An arginine on a helix, with methionine and tyrosine nearby, marks this site on a DUF2441 domain-containing protein from Bacillus. Our binder is a nanobody, and each chain is numbered sequentially. Every complex here is a computed model, so every binding outcome is a prediction.

The target: MDKIYHIRNTAIHNEMKQGEIIQCGQELNPFMAPYYKDDMYFSSNQAHLIRLLGYYWHFARETAFEEVRKESFPSLPSRHKCLFATSEEGLRYWIEEFNHPKYQVAEIQVAGEVFKGDASFVNGQGLSLNTVKQKAERYWNGESLDNSKIEYLIDGEVQIVKILNEKDIKQLLKLN

The starting binder: EVQLVESGGGLVQAGGSLRLSCVASGIFIGGFEMAWYRQPPGNERDWVATIIGSDLNYADSVKGRFTVSRDNAKNTLYLQMNSLEPEDTATYYCWDGEAKIWGQGTLVTVSS

In silico complex, binder last:
Amino acid sequence: MDKIYHIRNTAIHNEMKQGEIIQCGQELNPFMAPYYKDDMYFSSNQAHLIRLLGYYWHFARETAFEEVRKESFPSLPSRHKCLFATSEEGLRYWIEEFNHPKYQVAEIQVAGEVFKGDASFVNGQGLSLNTVKQKAERYWNGESLDNSKIEYLIDGEVQIVKILNEKDIKQLLKLN
Amino acid sequence: EVQLVESGGGLVQAGGSLRLSCVASGIFIGGFEMAWYRQPPGNERDWVATIIGSDLNYADSVKGRFTVSRDNAKNTLYLQMNSLEPEDTATYYCWDGEAKIWGQGTLVTVSS
Repeated sequence: MDKIYHIRNTAIHNEMKQGEIIQCGQELNPFMAPYYKDDMYFSSNQAHLIRLLGYYWHFARETAFEEVRKESFPSLPSRHKCLFATSEEGLRYWIEEFNHPKYQVAEIQVAGEVFKGDASFVNGQGLSLNTVKQKAERYWNGESLDNSKIEYLIDGEVQIVKILNEKDIKQLLKLN
Repeated sequence: EVQLVESGGGLVQAGGSLRLSCVASGIFIGGFEMAWYRQPPGNERDWVATIIGSDLNYADSVKGRFTVSRDNAKNTLYLQMNSLEPEDTATYYCWDGEAKIWGQGTLVTVSS
């Protein structure tokens, strides 16, 4: 099995340590938790409304993906509760996509459920609910269009095997 | 046009205090990830503090001395800096984590 990596925003979350054990899959992950616990300030300012529209559109998309999973793929890890990871091939895309000024990359091992998804199906703008659900079915079926956008959804126990330093990261990004 | 504009920097004696402001225009900051970073002369940008929703996070070097906050009505992020030390001398930058944009920076010089 190829090595898999987790990327963490360490301006928000505690730094990872080698040998650390993480349990995931039981509670909402940091990607979904804000939608449930934080009230958003409302304003009629146009720039504010545009930003809120994008925010709640992402929530609606994630809800539609979870509905399809529950109906047709109930044994697969939920995007709402999983830990996200990627392959060596996907590392450049996700580091650049997240664009965190302060982060860590860790090589991990998993004792639990792992689903390999292609984030190409998650991307999109201005899509109808039917189109989003069709893309969700292809996603949950494990279709692959772009190996650089691979995401692993993990439900279970995760061990931090190695924290990559700057040299390790630069070396991996050059190979991709 | 989306902009983050920092102000409030200046020269201050060790032990003193400053409050930095970051005024956002063209984008609303309330609830979203906002952070302060600083760049000491000749060095790389270091993380200082982050606010997301109601959660506050600080670098160890500033815990207990610095406080990050925001005023949604004024669309402004603040950094209250107390007990300043010469090692706090840097250009301080505002960062919006969703829009992935930086401000222009405001210089803080702490003299011994």

Does a binder with F28P and G53F bind more poorly than the start? No, it is predicted to bind more strongly. In CDR1, Pro28 trades the target's Tyr41 for Ala47 and Arg51, keeping His48 and a backbone hydrogen bond to Arg51. In CDR2, where glycine only grazed the target's Asp38, Phe53 covers Pro34, Asp38, Met40 and Tyr55. Burying this largely nonpolar patch may outweigh a lost salt bridge between binder Asp55 and target Lys37. Both swaps enter the running best.

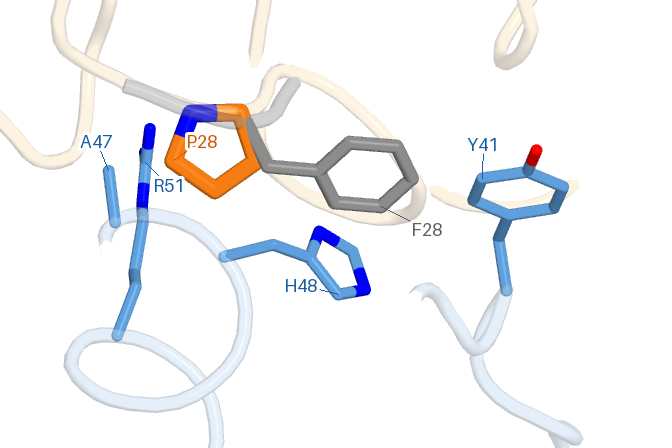
F28P, with the old side chain gray, the new one orange, and target Tyr41, Ala47, His48 and Arg51 blue. These views use one predicted model apiece and draw its polar contacts as dashes; the text counts only contacts that most of the models share.

Do G30L and D96V damage the interface? Yes, predicted binding suffers greatly, and the binder cannot be placed reliably. Gly30 skimmed the target's Met40 and Tyr41, while Asp96 in CDR3 formed a salt bridge with its Arg51. Crowding or the lost charge could be responsible.

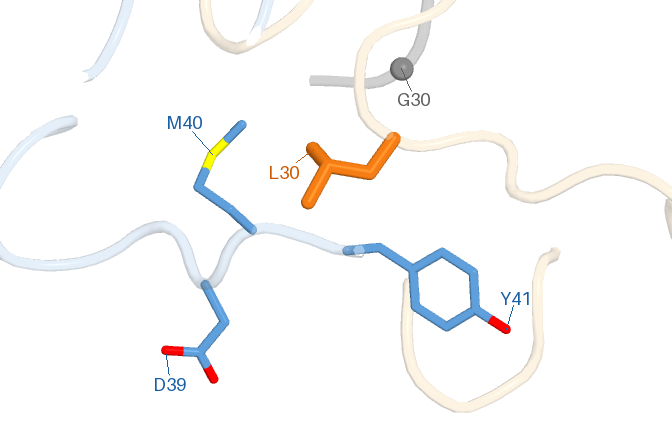
G30L beside target Asp39, Met40 and Tyr41.

How would you characterise the outcome of I52Y? Predicted binding improves. In CDR2, isoleucine rested against the target's Ile12; tyrosine keeps that contact and reaches Pro34, although binder Asn57 loses its packing against Ile12. Aromatic rings sit well against proline, which may explain the gain. The swap is carried forward.

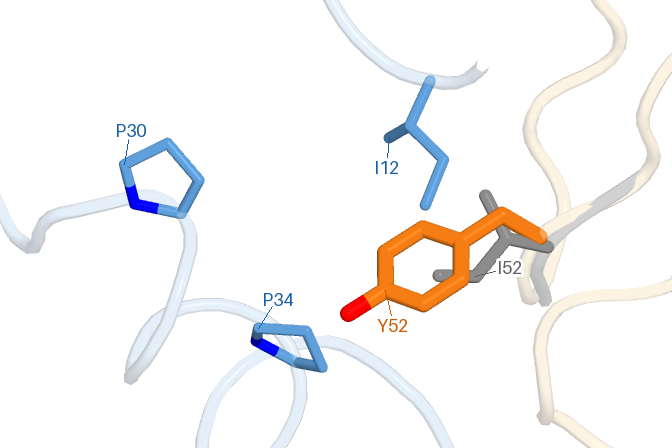
I52Y with target Ile12, Pro30 and Pro34.

Is it true that E33D with N57W binds more poorly than the running best? Yes, the prediction is weaker binding. Glu33 in CDR1 hydrogen-bonded to the target's Asn9 and touched Ile12; the shorter aspartate reaches neither. Trp57 in CDR2 spreads over target Ala11, Ile12 and His13 but gives up asparagine's hydrogen bond to the Ile12 backbone. Extra packing seems not to repay the lost polar contacts.

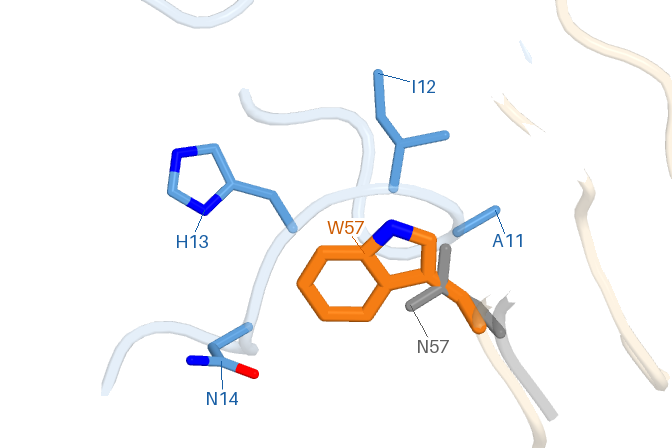
N57W beside target Ala11, Ile12, His13 and Asn14.

Can you tell whether G30I and G31T harm the interface? Binding is expected to hold about level. In CDR1, both glycines brushed the target's Met40; Thr31 still does, while Ile30 meets target His48. Binder Pro28 and Phe32 lose their packing against target Arg51, perhaps cancelling the gain. The running best stands.

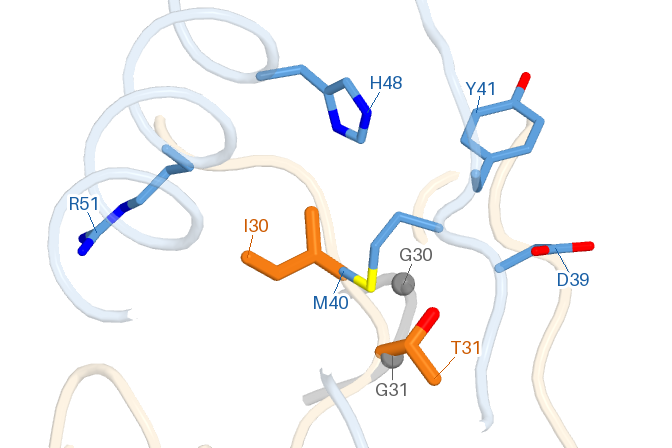
G30I and G31T with target Met40, Tyr41, His48 and Arg51.

What does F53L do to binding? It impairs it, by prediction. Leucine retains the target's Pro34, Asp38 and Met40 but misses Tyr55. Binder Pro28 also loses packing, and Asn57 its hydrogen bond. A broad, flat ring probably seats the binder better than a smaller, branched chain.

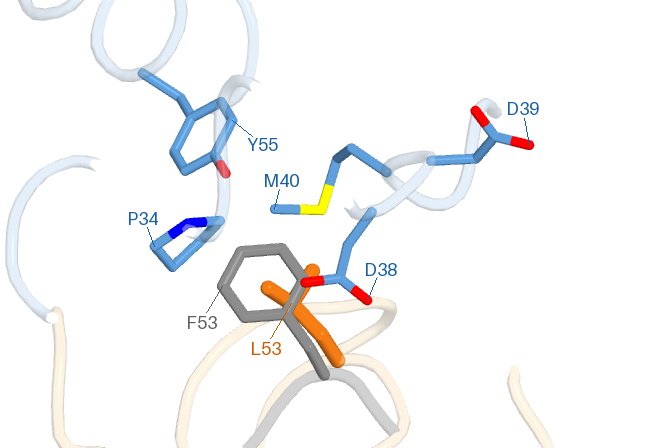
F53L with target Pro34, Asp38, Met40 and Tyr55.

Would you expect N57G to bind more poorly than the running best? It is predicted to, by a wide margin. Glycine loses the hydrogen bond to the target's Ile12 backbone and hardly meets that loop. Binder Thr50 loses its bond to target Ala11, while binder Glu33, Tyr37 and Thr50 gain contacts with target Pro101. This suggests that the binder shifts without an anchor at position 57.

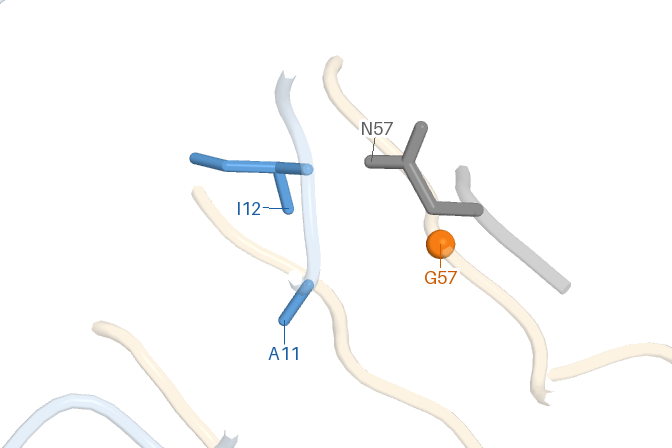
N57G beside target Ala11 and Ile12.

Do T50S and Y52I hurt the interface? Yes, predicted binding falls sharply, with no dependable model of the complex. Thr50 in CDR2 touched the target's Ala11 and bonded to its backbone, and Tyr52 spanned target Ile12 and Pro34. This step reverses a helpful swap and removes threonine's methyl group, whose separate cost is unknown.

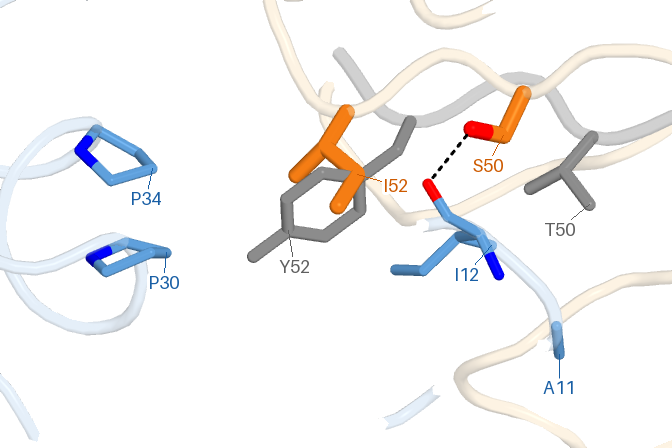
T50S and Y52I with target Ala11, Ile12, Pro30 and Pro34.

How does the binder fare with I27T and N57K? Its predicted binding improves. In CDR1, isoleucine only grazed the target's Ala47 and Arg51, whereas threonine hydrogen-bonds to that arginine. Lys57 lies along target Ile12 and exchanges the bond to that residue's backbone for bonds to the backbones of Thr10 and His13. A long chain ending in an amine suits exposed carbonyls, though either swap could supply the gain. Both join the running best.

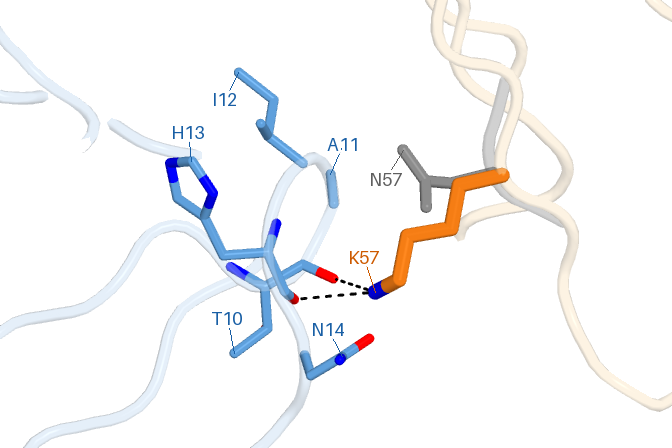
N57K beside target Thr10, Ile12 and His13.

Is the variant with T50M and F53A a poorer binder than the running best? Yes, it is predicted to be far poorer, and its placement is uncertain. Methionine lacks the hydroxyl with which threonine can bond to the target's Ala11 backbone. Alanine lacks the ring that covered target Pro34, Asp38 and Met40. Both losses plausibly contribute.

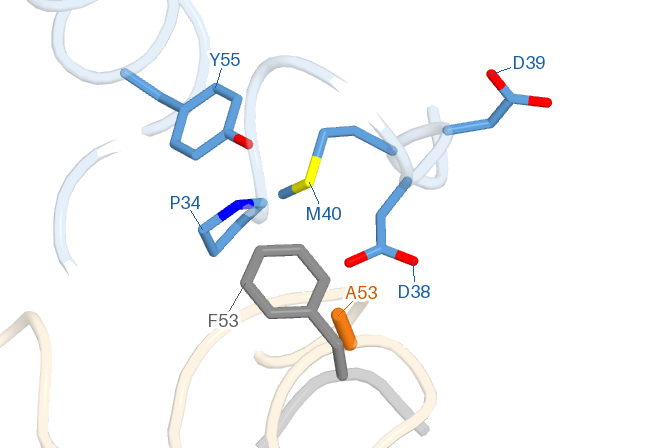
F53A with target Pro34, Asp38, Met40 and Tyr55.

Would F32M and S54N damage the interface? No, modelled binding is comparable, and the running best stays. Phe32 in CDR1 lay against the target's Met40, Arg51 and Tyr55; methionine keeps only Tyr55, while binder Pro28 picks up target Ala47. Asn54, like serine, scarcely reaches target Asp38. The contacts do not explain why so little changes.

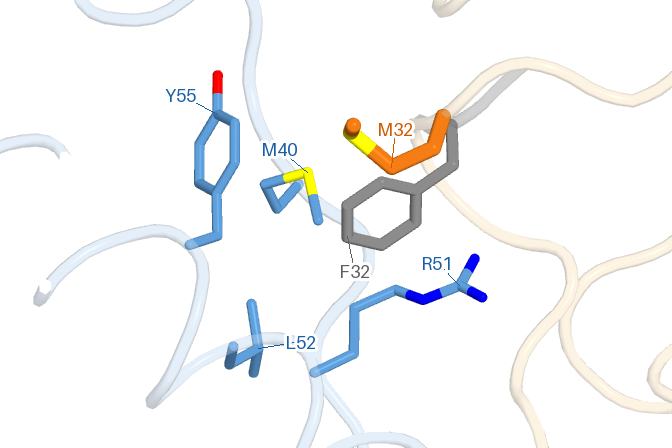
F32M with target Met40, Arg51, Leu52 and Tyr55.

What outcome follows from Y52L with K100R? Predicted binding weakens. Leu52 holds the target's Ile12 but loses Pro34, resembling the original isoleucine. In CDR3, Arg100 bonds to the backbone of target Glu97 instead of Phe98. The missing ring is a plausible cause, though this step does not isolate it.

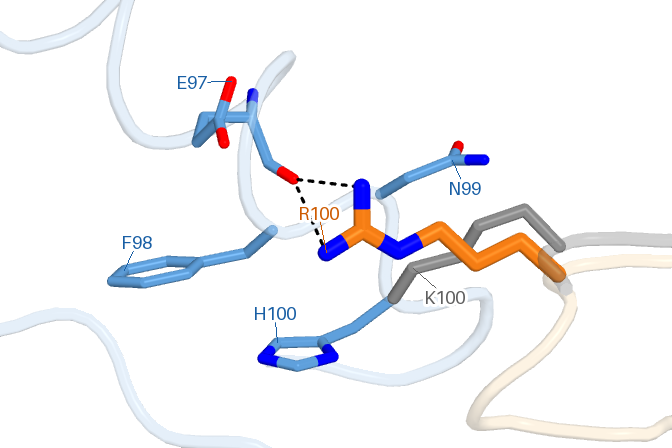
K100R beside target Glu97, Phe98, Asn99 and His100.

Does Y52Q bind less well than the running best? Yes, according to the prediction. Glutamine loses the target's Pro34 and only brushes Ile12, and binder Phe32 slips off target Arg51. Neither a flexible polar chain nor an aliphatic one appears to span this surface as tyrosine does.

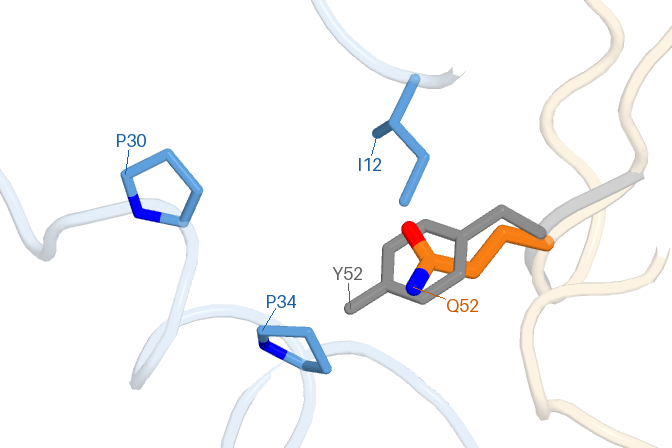
Y52Q with target Ile12, Pro30 and Pro34.

Can you say whether F32Y harms the interface? Predicted binding holds, without displacing the running best. Tyrosine keeps the target's Met40 and Arg51 and gives up Tyr55, the reverse of methionine's pattern. No single one of these contacts seems essential.

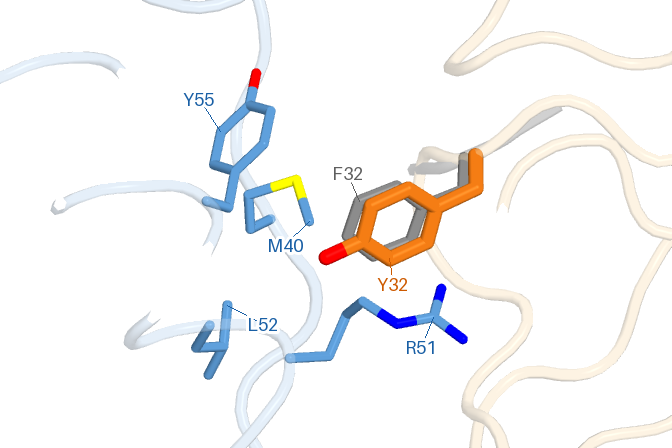
F32Y with target Met40, Arg51, Leu52 and Tyr55.

How would you describe the effect of K57Y and A99Y? Modelled binding is impaired. Tyr57 still leans on the target's Ile12 but loses the backbone bonds to Thr10 and His13. Tyr99 in CDR3 presses against target Arg51, which alanine hardly met, while binder Thr27 loses its hydrogen bond there and Pro28 its packing. Trading these bonds for bulk looks costly, despite new hydrogen bonds from binder Tyr52 and Ser54.

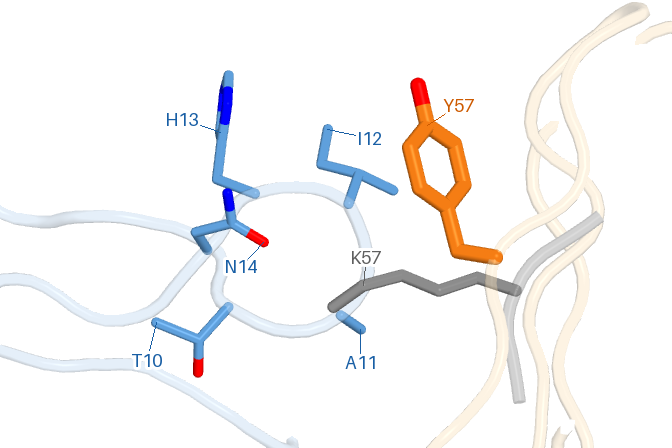
K57Y beside target Thr10, Ile12 and His13.

Is it true that F53G with S54N binds more poorly than the running best? Yes, weaker binding is predicted. Glycine uncovers the target's Pro34 and Met40 and merely skims Asp38, while Asn54 loses serine's faint contact. Binder Phe32 and Glu98 also come away from target Arg51. Since S54N was tolerated in another pairing, the lost ring is the likelier cause.

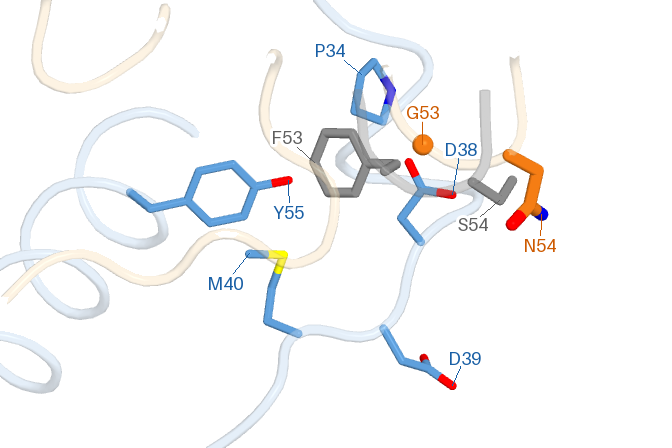
F53G and S54N with target Pro34, Asp38, Met40 and Tyr55.

Do D96E and A99S damage the interface? No, computed binding is about the same, and neither swap is kept. Glu96 retains the charge but loses the salt bridge to the target's Arg51, which Ser99, like alanine, only grazes. Binder Thr27 gains packing against that arginine as Phe32 loses it, and binder Lys100 adds a bond to the target's Glu97 backbone. These gains may compensate.

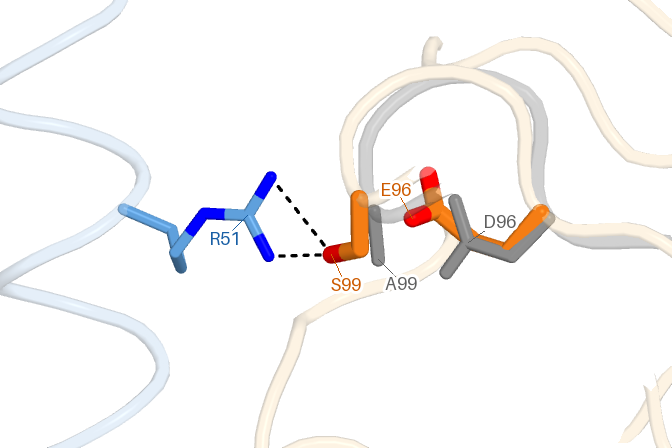
D96E and A99S beside target Arg51.

The best design overall carries I27T, F28P, I52Y, G53F and N57K. It is predicted to bind far better than the start, with a confidently modelled interface.

Its sequence: EVQLVESGGGLVQAGGSLRLSCVASGTPIGGFEMAWYRQPPGNERDWVATIYFSDLKYADSVKGRFTVSRDNAKNTLYLQMNSLEPEDTATYYCWDGEAKIWGQGTLVTVSS

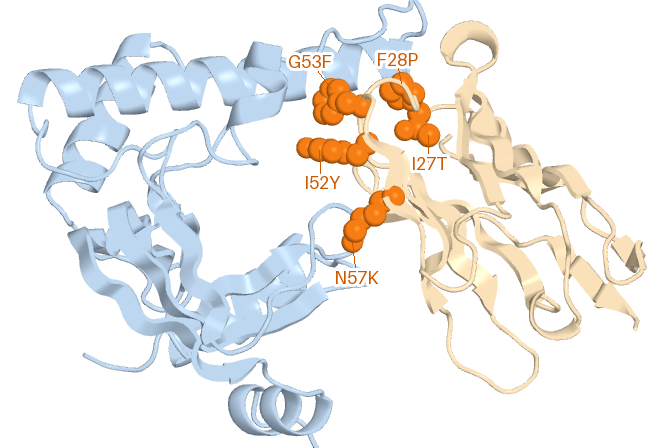
The final complex, with the target pale blue, the binder pale orange and the side chains that differ from the start as orange spheres.

So what does this target want from a binder? The predictions favor aromatic rings in CDR2: Tyr52 across the target's Ile12 and Pro34, and Phe53 over its Pro34, Asp38 and Met40. They favor hydrogen bonds to the target's stretch from Asn9 to His13, supplied by binder Glu33, Thr50 and Lys57. Around target Arg51, the favored design places Thr27, Pro28 and Asp96, although the aspartate's salt bridge appears dispensable when glutamate arrives with Ser99. The binder's Tyr37, Trp47, Trp95 and Trp102 cover target Pro101 and Lys102, but no swap tests them.

Binder position 32 appears to tolerate other large, mostly nonpolar side chains. The predictions argue against removing the rings at 52 and 53 or putting glycine at 57. Less certainly, because the evidence comes from paired swaps, they also disfavor aromatics at 57, a shorter acid at 33, replacements for Thr50, and Leu30 together with Val96.